The target is an alpha/beta hydrolase, or possibly one domain of it.

Target sequence: MNSLRKIILLISILISGIAQAQKGNYAKVNGLNMYYEIHGEKTDTQPILLLHGAYATLSLWGNFITELSKSRQVIALDFQGHGRTPDIDRPITYEHLADDVFSLIKHLNLEKADVFGYSMGGAVALQLGIRHPQLINKMVAASASYRSEDVYPELSAMIGQMKPEYMEGTPFKAAYDSLSPDPGNFPVLMEKLIALDETPQNWAAEDIANIPFPILFINGDADIVKPEHTVEMYRLKDGGPTPDFMSASHSQLAILPGTTHIGVMERTDWLLAMIPAFLDTKSSSN

Starting design, a minibinder of 66 residues: SRRERRRRMIKAFLEMMMEQIEEELKRLKKEYDESKDPKDRAKKARQYNFKAYMFDIFEKMYKDLS

Predicted structure:
């Protein structure tokens, strides 16, 4: 146990980033001073916004940004209280975060954008599609839910017992300490994210069904978000069994074999194969 | 009490999770030591490190609830 931990720690394969010189920009949106980075050049394809999960930063995307930016402009952001984005006196809710993403799209004067959200960011993406569909071309929602399911009540109860000191020595706390403009404010971030988790999502299935653009739903087969939930959203988007002589839904579904919740973000080769293909598929002319 | 039952439930869950993580750490260590592929070794190291950090978090929580 101890020798393996020492060896792996010395190799320094970390989720947390060591502080770097600032590479991006800030946008004032909804009272938030949101940090974002633009990667790659404008092309004929839509720019894509990347929405990270809870306790993460835009560094979550790693090599995915590098590869994807070869063919389109990629915009990665830090949500309220995460990474380089300072907190504000506002609860963290999926709705608030979705409104921030929408305001960033407007700030950047984008006519249309694609969106890829993972976990918390996946739920934010869905809310963005519900609340502000007109500026969204296509969406990828990975490990996302629109309705709270208490698959592990013990896990939910455990999340409510989290304390900031338990996170000392972890990459999550190290990333916060190295990037945050608000030293010492990590307990406030944790409080808000616990409150987010403890607030039931009760979005109507009709809200998902009425999103007017194609969605690629991605889930690990061993994800804490049940595959059945992801299939349900795919069905709401008119996905389903289609005879070969008929046209399939523009929305798509991928259940990734042998893949856990965090494992989804490690399937970079699979994501790079399916996501650009989905985003670049043209709809029929109307 | 409801609070006492909830505390016992969390402690039991943490015990189960910590035991499972320990077995996973042993497995990942063995697979890492046996692997000759640098990409596979890096993957095993990331998986190991994540689980080791989660174990440390769970252990701290368990001690506070004890």

The site is largely helical, with nonpolar and aromatic target residues such as Met158, Met162, Tyr166 and Ile262 alongside charged ones such as Glu154, Lys163 and Glu266. The binder meets it with two helices. All structures here are computed, and every verdict on binding comes from a predicted interface score rather than a measurement. Each step mutates the parent sequence, meaning the best binder so far.

## Step 1: Positions 28, 42 and 47

Mutating leucine 28 to tyrosine, alanine 42 to isoleucine and glutamine 47 to arginine leaves computed binding about level. Of the old residues, only Gln47 even grazes the target, at Glu266, and no replacement makes a lasting contact. The binder shifts its placement without benefit, so the parent sequence stays.

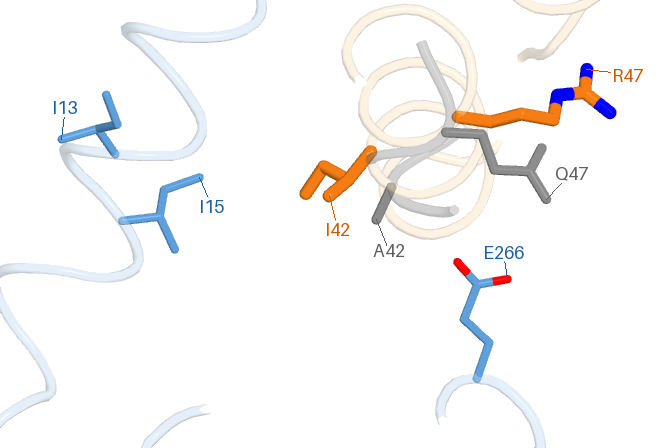
Alanine 42 to isoleucine and glutamine 47 to arginine, with old side chains gray, new ones orange and target Ile13, Ile15 and Glu266 blue. Here and below, any dashes link polar atoms that lie close in one sampled model; the text follows the consensus of the predictions, so the two can differ.

## Step 2: Positions 13, 57 and 58

With phenylalanine 13 to tryptophan, isoleucine 57 to lysine and phenylalanine 58 to leucine, computed binding goes down sharply. In the parent sequence, both phenylalanines rest on target Met158, and Ile57 lies against target Met162, Tyr166 and Thr170. The variant cannot be placed reliably, so its contacts are unknown. Burying a charged lysine is a plausible cost, but any of the three mutations could contribute.

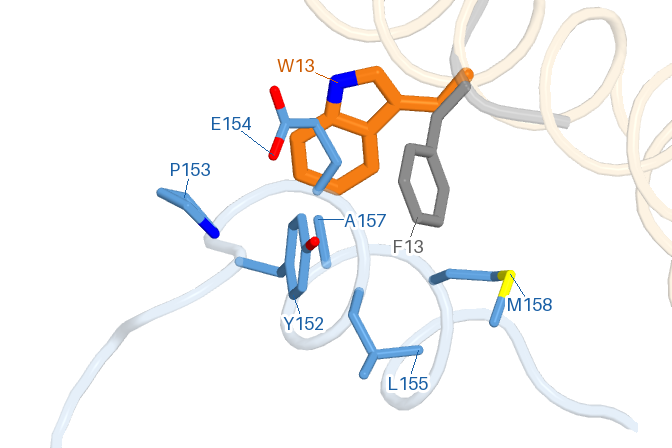
Phenylalanine 13 to tryptophan, overlaid on the earlier pose near target Glu154, Leu155 and Met158.

## Step 3: Positions 45 and 47

Changing alanine 45 to glutamate and glutamine 47 to arginine makes little difference by the score. Position 45 stays out of contact. Arg47 forms a salt bridge with target Glu266 but also approaches the positive target Arg267, so attraction and repulsion may cancel.

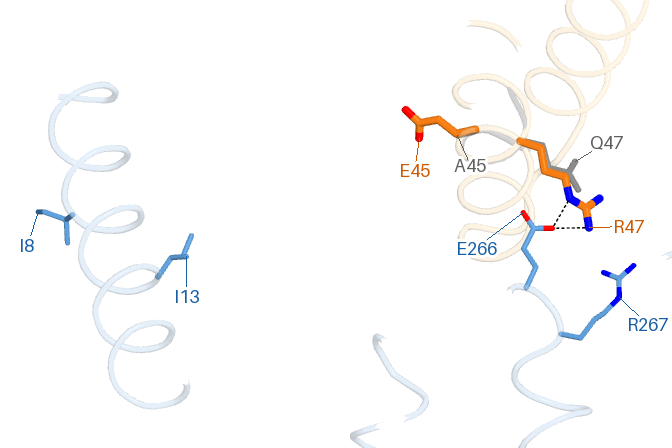
Glutamine 47 to arginine and alanine 45 to glutamate, with target Glu266 and Arg267.

## Step 4: Position 60

On its own, lysine 60 to arginine leaves computed binding essentially unchanged. Both side chains lean on target Tyr166 and hydrogen-bond to the backbone of target Glu168. Arginine adds a bond to the Tyr166 backbone, to no evident advantage, and is not adopted here.

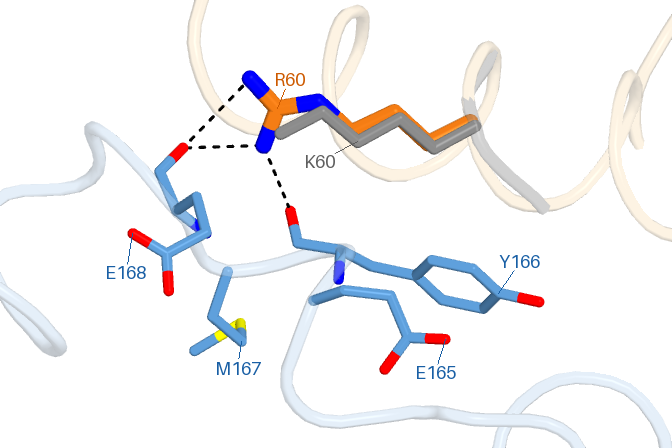
Lysine 60 to arginine beside target Tyr166 and Glu168.

## Step 5: Positions 14, 22 and 47

The variant with leucine 14 to alanine, glutamate 22 to phenylalanine and glutamine 47 to methionine is inferior by the score. None of the new residues engages the target, and alanine gives up the leucine's contact with target Met158. Binder Met9 also leaves target Glu154. The lost packing may outweigh a new salt bridge between binder Arg46 and target Glu266.

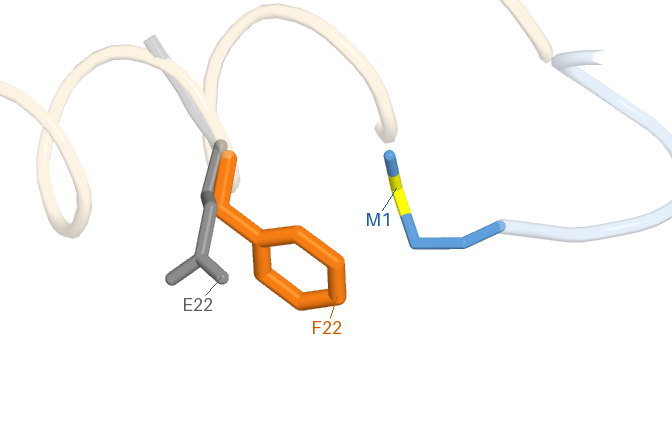
Glutamate 22 to phenylalanine, shown with target Met1.

## Step 6: Positions 6 and 14

After arginine 6 to isoleucine and leucine 14 to methionine, computed binding goes down. Arg6 reaches target Ala157, whereas the shorter isoleucine does not. Met14 still meets target Met158, though this more flexible side chain may fit differently. The two effects cannot be separated.

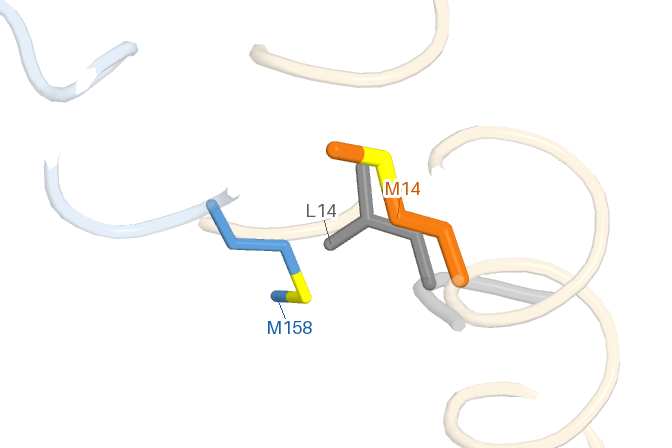
Leucine 14 to methionine next to target Met158.

## Step 7: Positions 46, 53 and 60

Combining arginine 46 to lysine, tyrosine 53 to glycine and lysine 60 to arginine gives a design superior by the score, and all three enter the parent sequence. Tyr53 lies on target Thr170 and Pro171, which glycine only brushes, but binder Phe50, Met54 and Ile57 now reach target Phe172. Like charges also separate: binder Lys43 from target Arg267, and binder Asp64 from target Glu165.

Position 46 makes no stable contact either way, and Arg60 repeats bonds that brought no gain alone. Removing the bulky tyrosine may therefore let the helix settle onto the target's nonpolar surface, although that mutation is not tested separately.

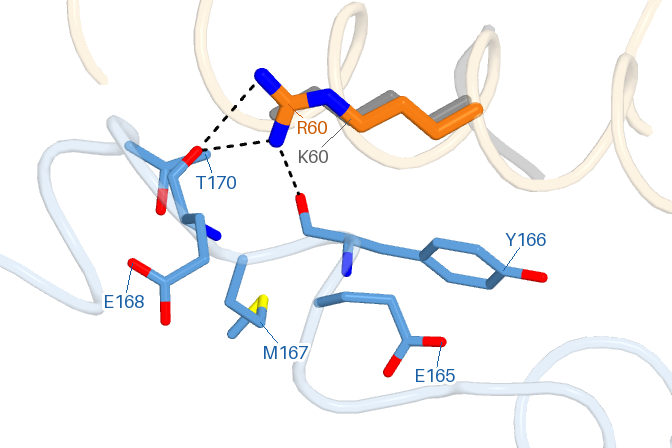
Lysine 60 to arginine among target Tyr166, Glu168 and Thr170.

## Step 8: Positions 9 and 58

Mutating methionine 9 to tyrosine and phenylalanine 58 to leucine sends computed binding down. Position 9 still touches target Glu154, position 58 still touches target Met158, and binder Met17 gains contact with Met158 too. These contacts do not explain the decline.

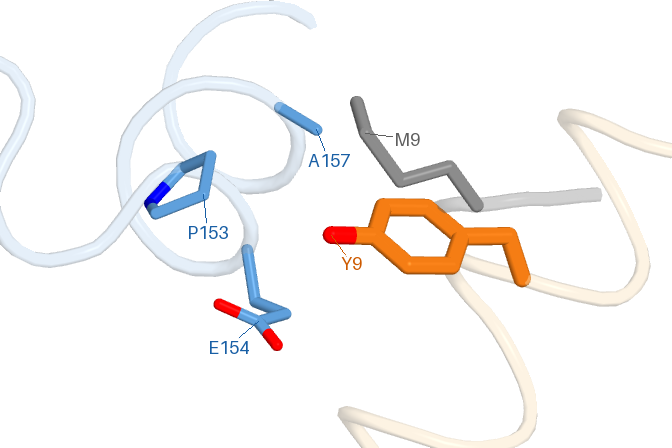
Methionine 9 to tyrosine near target Pro153, Glu154 and Ala157.

## Step 9: Positions 57 and 61

Isoleucine 57 to leucine, paired with methionine 61 to phenylalanine, is inferior by the score. Leu57 keeps most of the isoleucine's partners but loses target Phe172. Phe61 retains target Met158, Gln161, Met162 and Tyr166, though a rigid ring may fit among them less easily than methionine. Both mutations preserve hydrophobic character, which suggests that shape matters here.

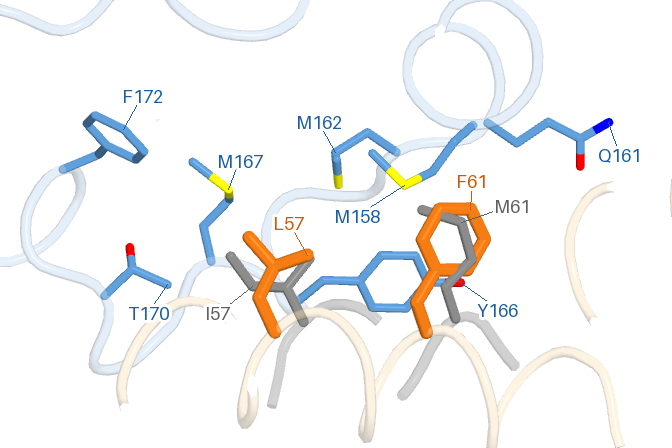
Isoleucine 57 to leucine and methionine 61 to phenylalanine, with target Met158, Met162, Tyr166 and Phe172.

## Step 10: Positions 9 and 60

With methionine 9 to leucine and arginine 60 to isoleucine, the design is far inferior by the score. Leu9 loses target Glu154. Ile60 still touches target Tyr166, but its hydrocarbon side chain cannot hydrogen-bond to the target backbone as lysine and arginine do. Either loss could matter, and a new hydrogen bond from binder Gln47 to target Glu266 evidently fails to compensate.

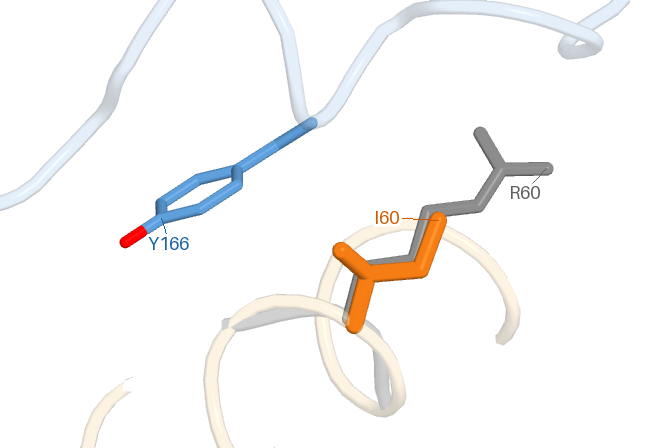
Arginine 60 to isoleucine at target Tyr166, with the old binder overlaid on the new pose.

## Step 11: Position 51

The single mutation lysine 51 to arginine makes computed binding go up, and it joins the parent sequence. Lysine has no regular partner, while arginine forms a salt bridge with target Glu266, probably helped by its longer reach and broad charged group. Binder Gln47 also settles against Glu266, and binder Met17 against target Met158. Here the gain can be assigned to one mutation.

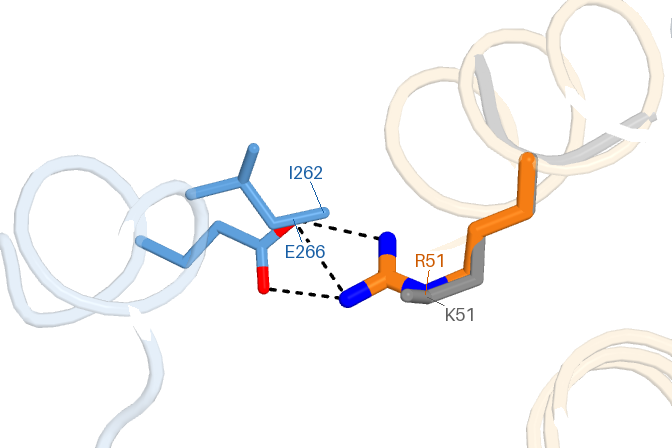
Lysine 51 to arginine near target Ile262 and Glu266, with the old binder overlaid on the new pose.

## Step 12: Positions 10 and 56

Isoleucine 10 to valine with aspartate 56 to leucine is superior by the score, and both are carried forward. Val10 keeps target Ala157 and adds target Met158. Position 56 trades a salt bridge with target Arg5 for packing against target Thr170.

Elsewhere, binder Tyr48 and Phe55 gain target Ile11 and Ile8, respectively, while binder Phe13, Met17 and Lys29 lose target Tyr152, Met158 and Leu4. The benefit may come from this wider rearrangement, and neither mutation can claim it alone.

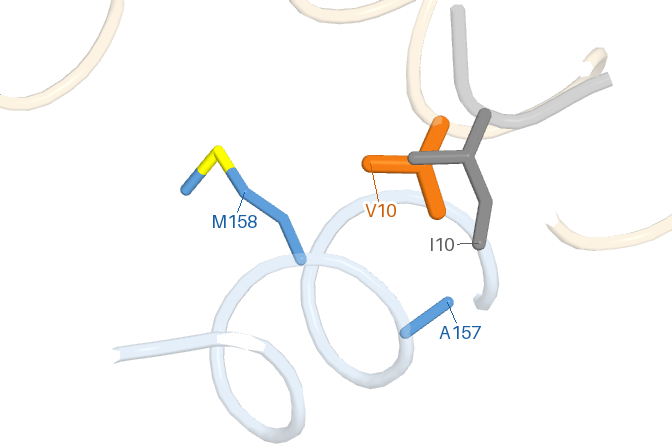
Isoleucine 10 to valine beside target Ala157 and Met158.

## Step 13: Positions 26, 50 and 54

On changing lysine 26 to glutamate, phenylalanine 50 to threonine and methionine 54 to valine, computed binding goes down. The smaller Thr50 and Val54 keep target Phe172 but no longer reach target Ile262, and position 26 loses target Leu4. Binder Val10 and Phe55 lose their contacts too. Despite gains at binder Phe13 and Met17, thinner packing is a likely cause.

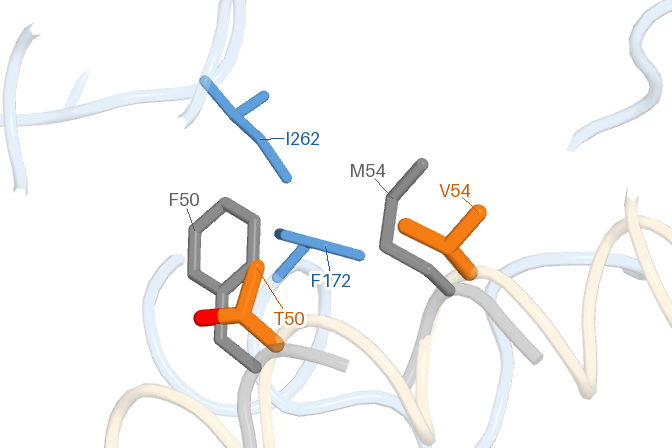
Phenylalanine 50 to threonine and methionine 54 to valine, with target Phe172 and Ile262.

## Step 14: Positions 17 and 55

Methionine 17 to glutamine plus phenylalanine 55 to leucine roughly ties with the parent sequence by the score. Neither residue at 17 holds a contact here. Leu55 gives up target Ile8, suggesting that this contact is dispensable.

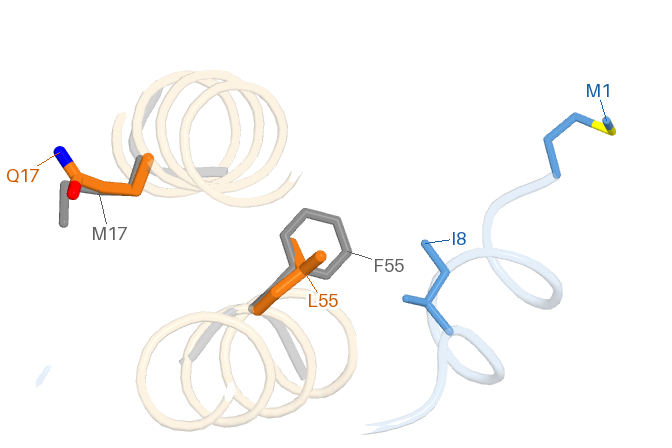
Phenylalanine 55 to leucine and methionine 17 to glutamine, with target Met1 and Ile8.

## Step 15: Position 54

With methionine 54 to isoleucine, computed binding holds about steady, and the parent sequence stays. Both residues touch target Phe172 and Ile262. Isoleucine is branched like valine but one carbon larger, apparently enough to span the pair while binder Phe50 is present.

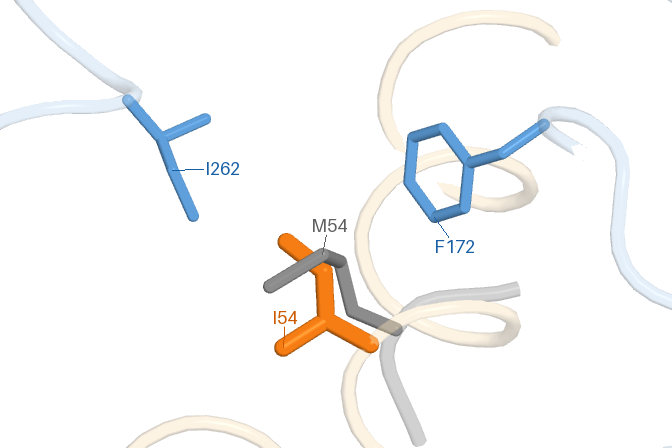
Methionine 54 to isoleucine against target Phe172 and Ile262.

## Step 16: Positions 1, 54 and 63

Together, serine 1 to glycine, methionine 54 to isoleucine and lysine 63 to aspartate bring no clear change in computed binding, and none is kept. Position 1, in a loop, stays out of contact, and Ile54 again preserves the methionine's packing. Asp63 gains a salt bridge with target Arg5, but such pairs often add little when water competes for the charges.

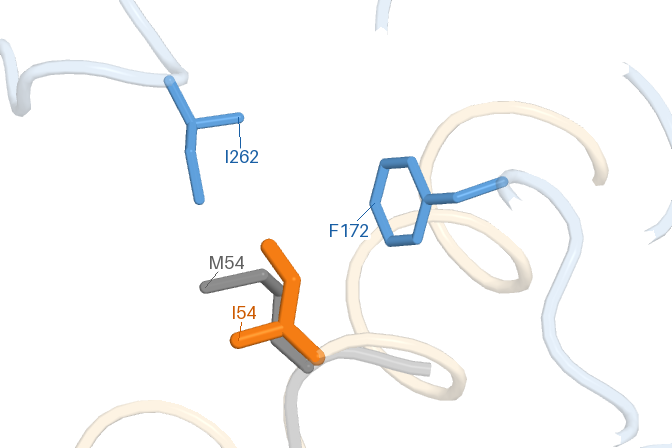
Methionine 54 to isoleucine, again with target Phe172 and Ile262.

## What the target wants

The best design comes from step 12 and is far superior to the start by the score, with a confidently predicted interface. It carries isoleucine 10 to valine, arginine 46 to lysine, lysine 51 to arginine, tyrosine 53 to glycine, aspartate 56 to leucine and lysine 60 to arginine.

Final sequence: SRRERRRRMVKAFLEMMMEQIEEELKRLKKEYDESKDPKDRAKKAKQYNFRAGMFLIFERMYKDLS

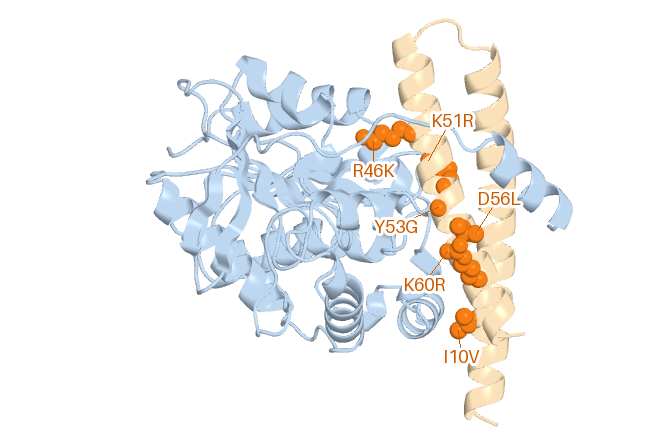
The final complex, with the target pale blue, the binder pale orange and side chains that differ from the start as orange spheres.

The predictions favor a closely fitted hydrophobic face. On the binder's second helix, Phe50 and methionine or isoleucine at 54 span target Phe172 and Ile262, while Ile57 and Met61 cover target Met162 and Tyr166. Binder Val10, Phe13, Leu14 and Phe58 gather around target Met158, and Met9 rests on target Glu154. Glycine at 53 and leucine at 56 are favored in the combinations tested.

Among polar contacts, the predictions favor binder Arg51 pairing with target Glu266, and arginine or lysine at 60 bonding to the target backbone. Binder Asp64 engages target Lys163 and Tyr166, though its contribution is untested.

They argue against charge at binder position 57, a nonpolar residue at 60, and shrinking or reshaping the central hydrophobic side chains, though each warning rests on combined mutations. An added salt bridge does not by itself ensure better computed binding, especially with a like charge nearby.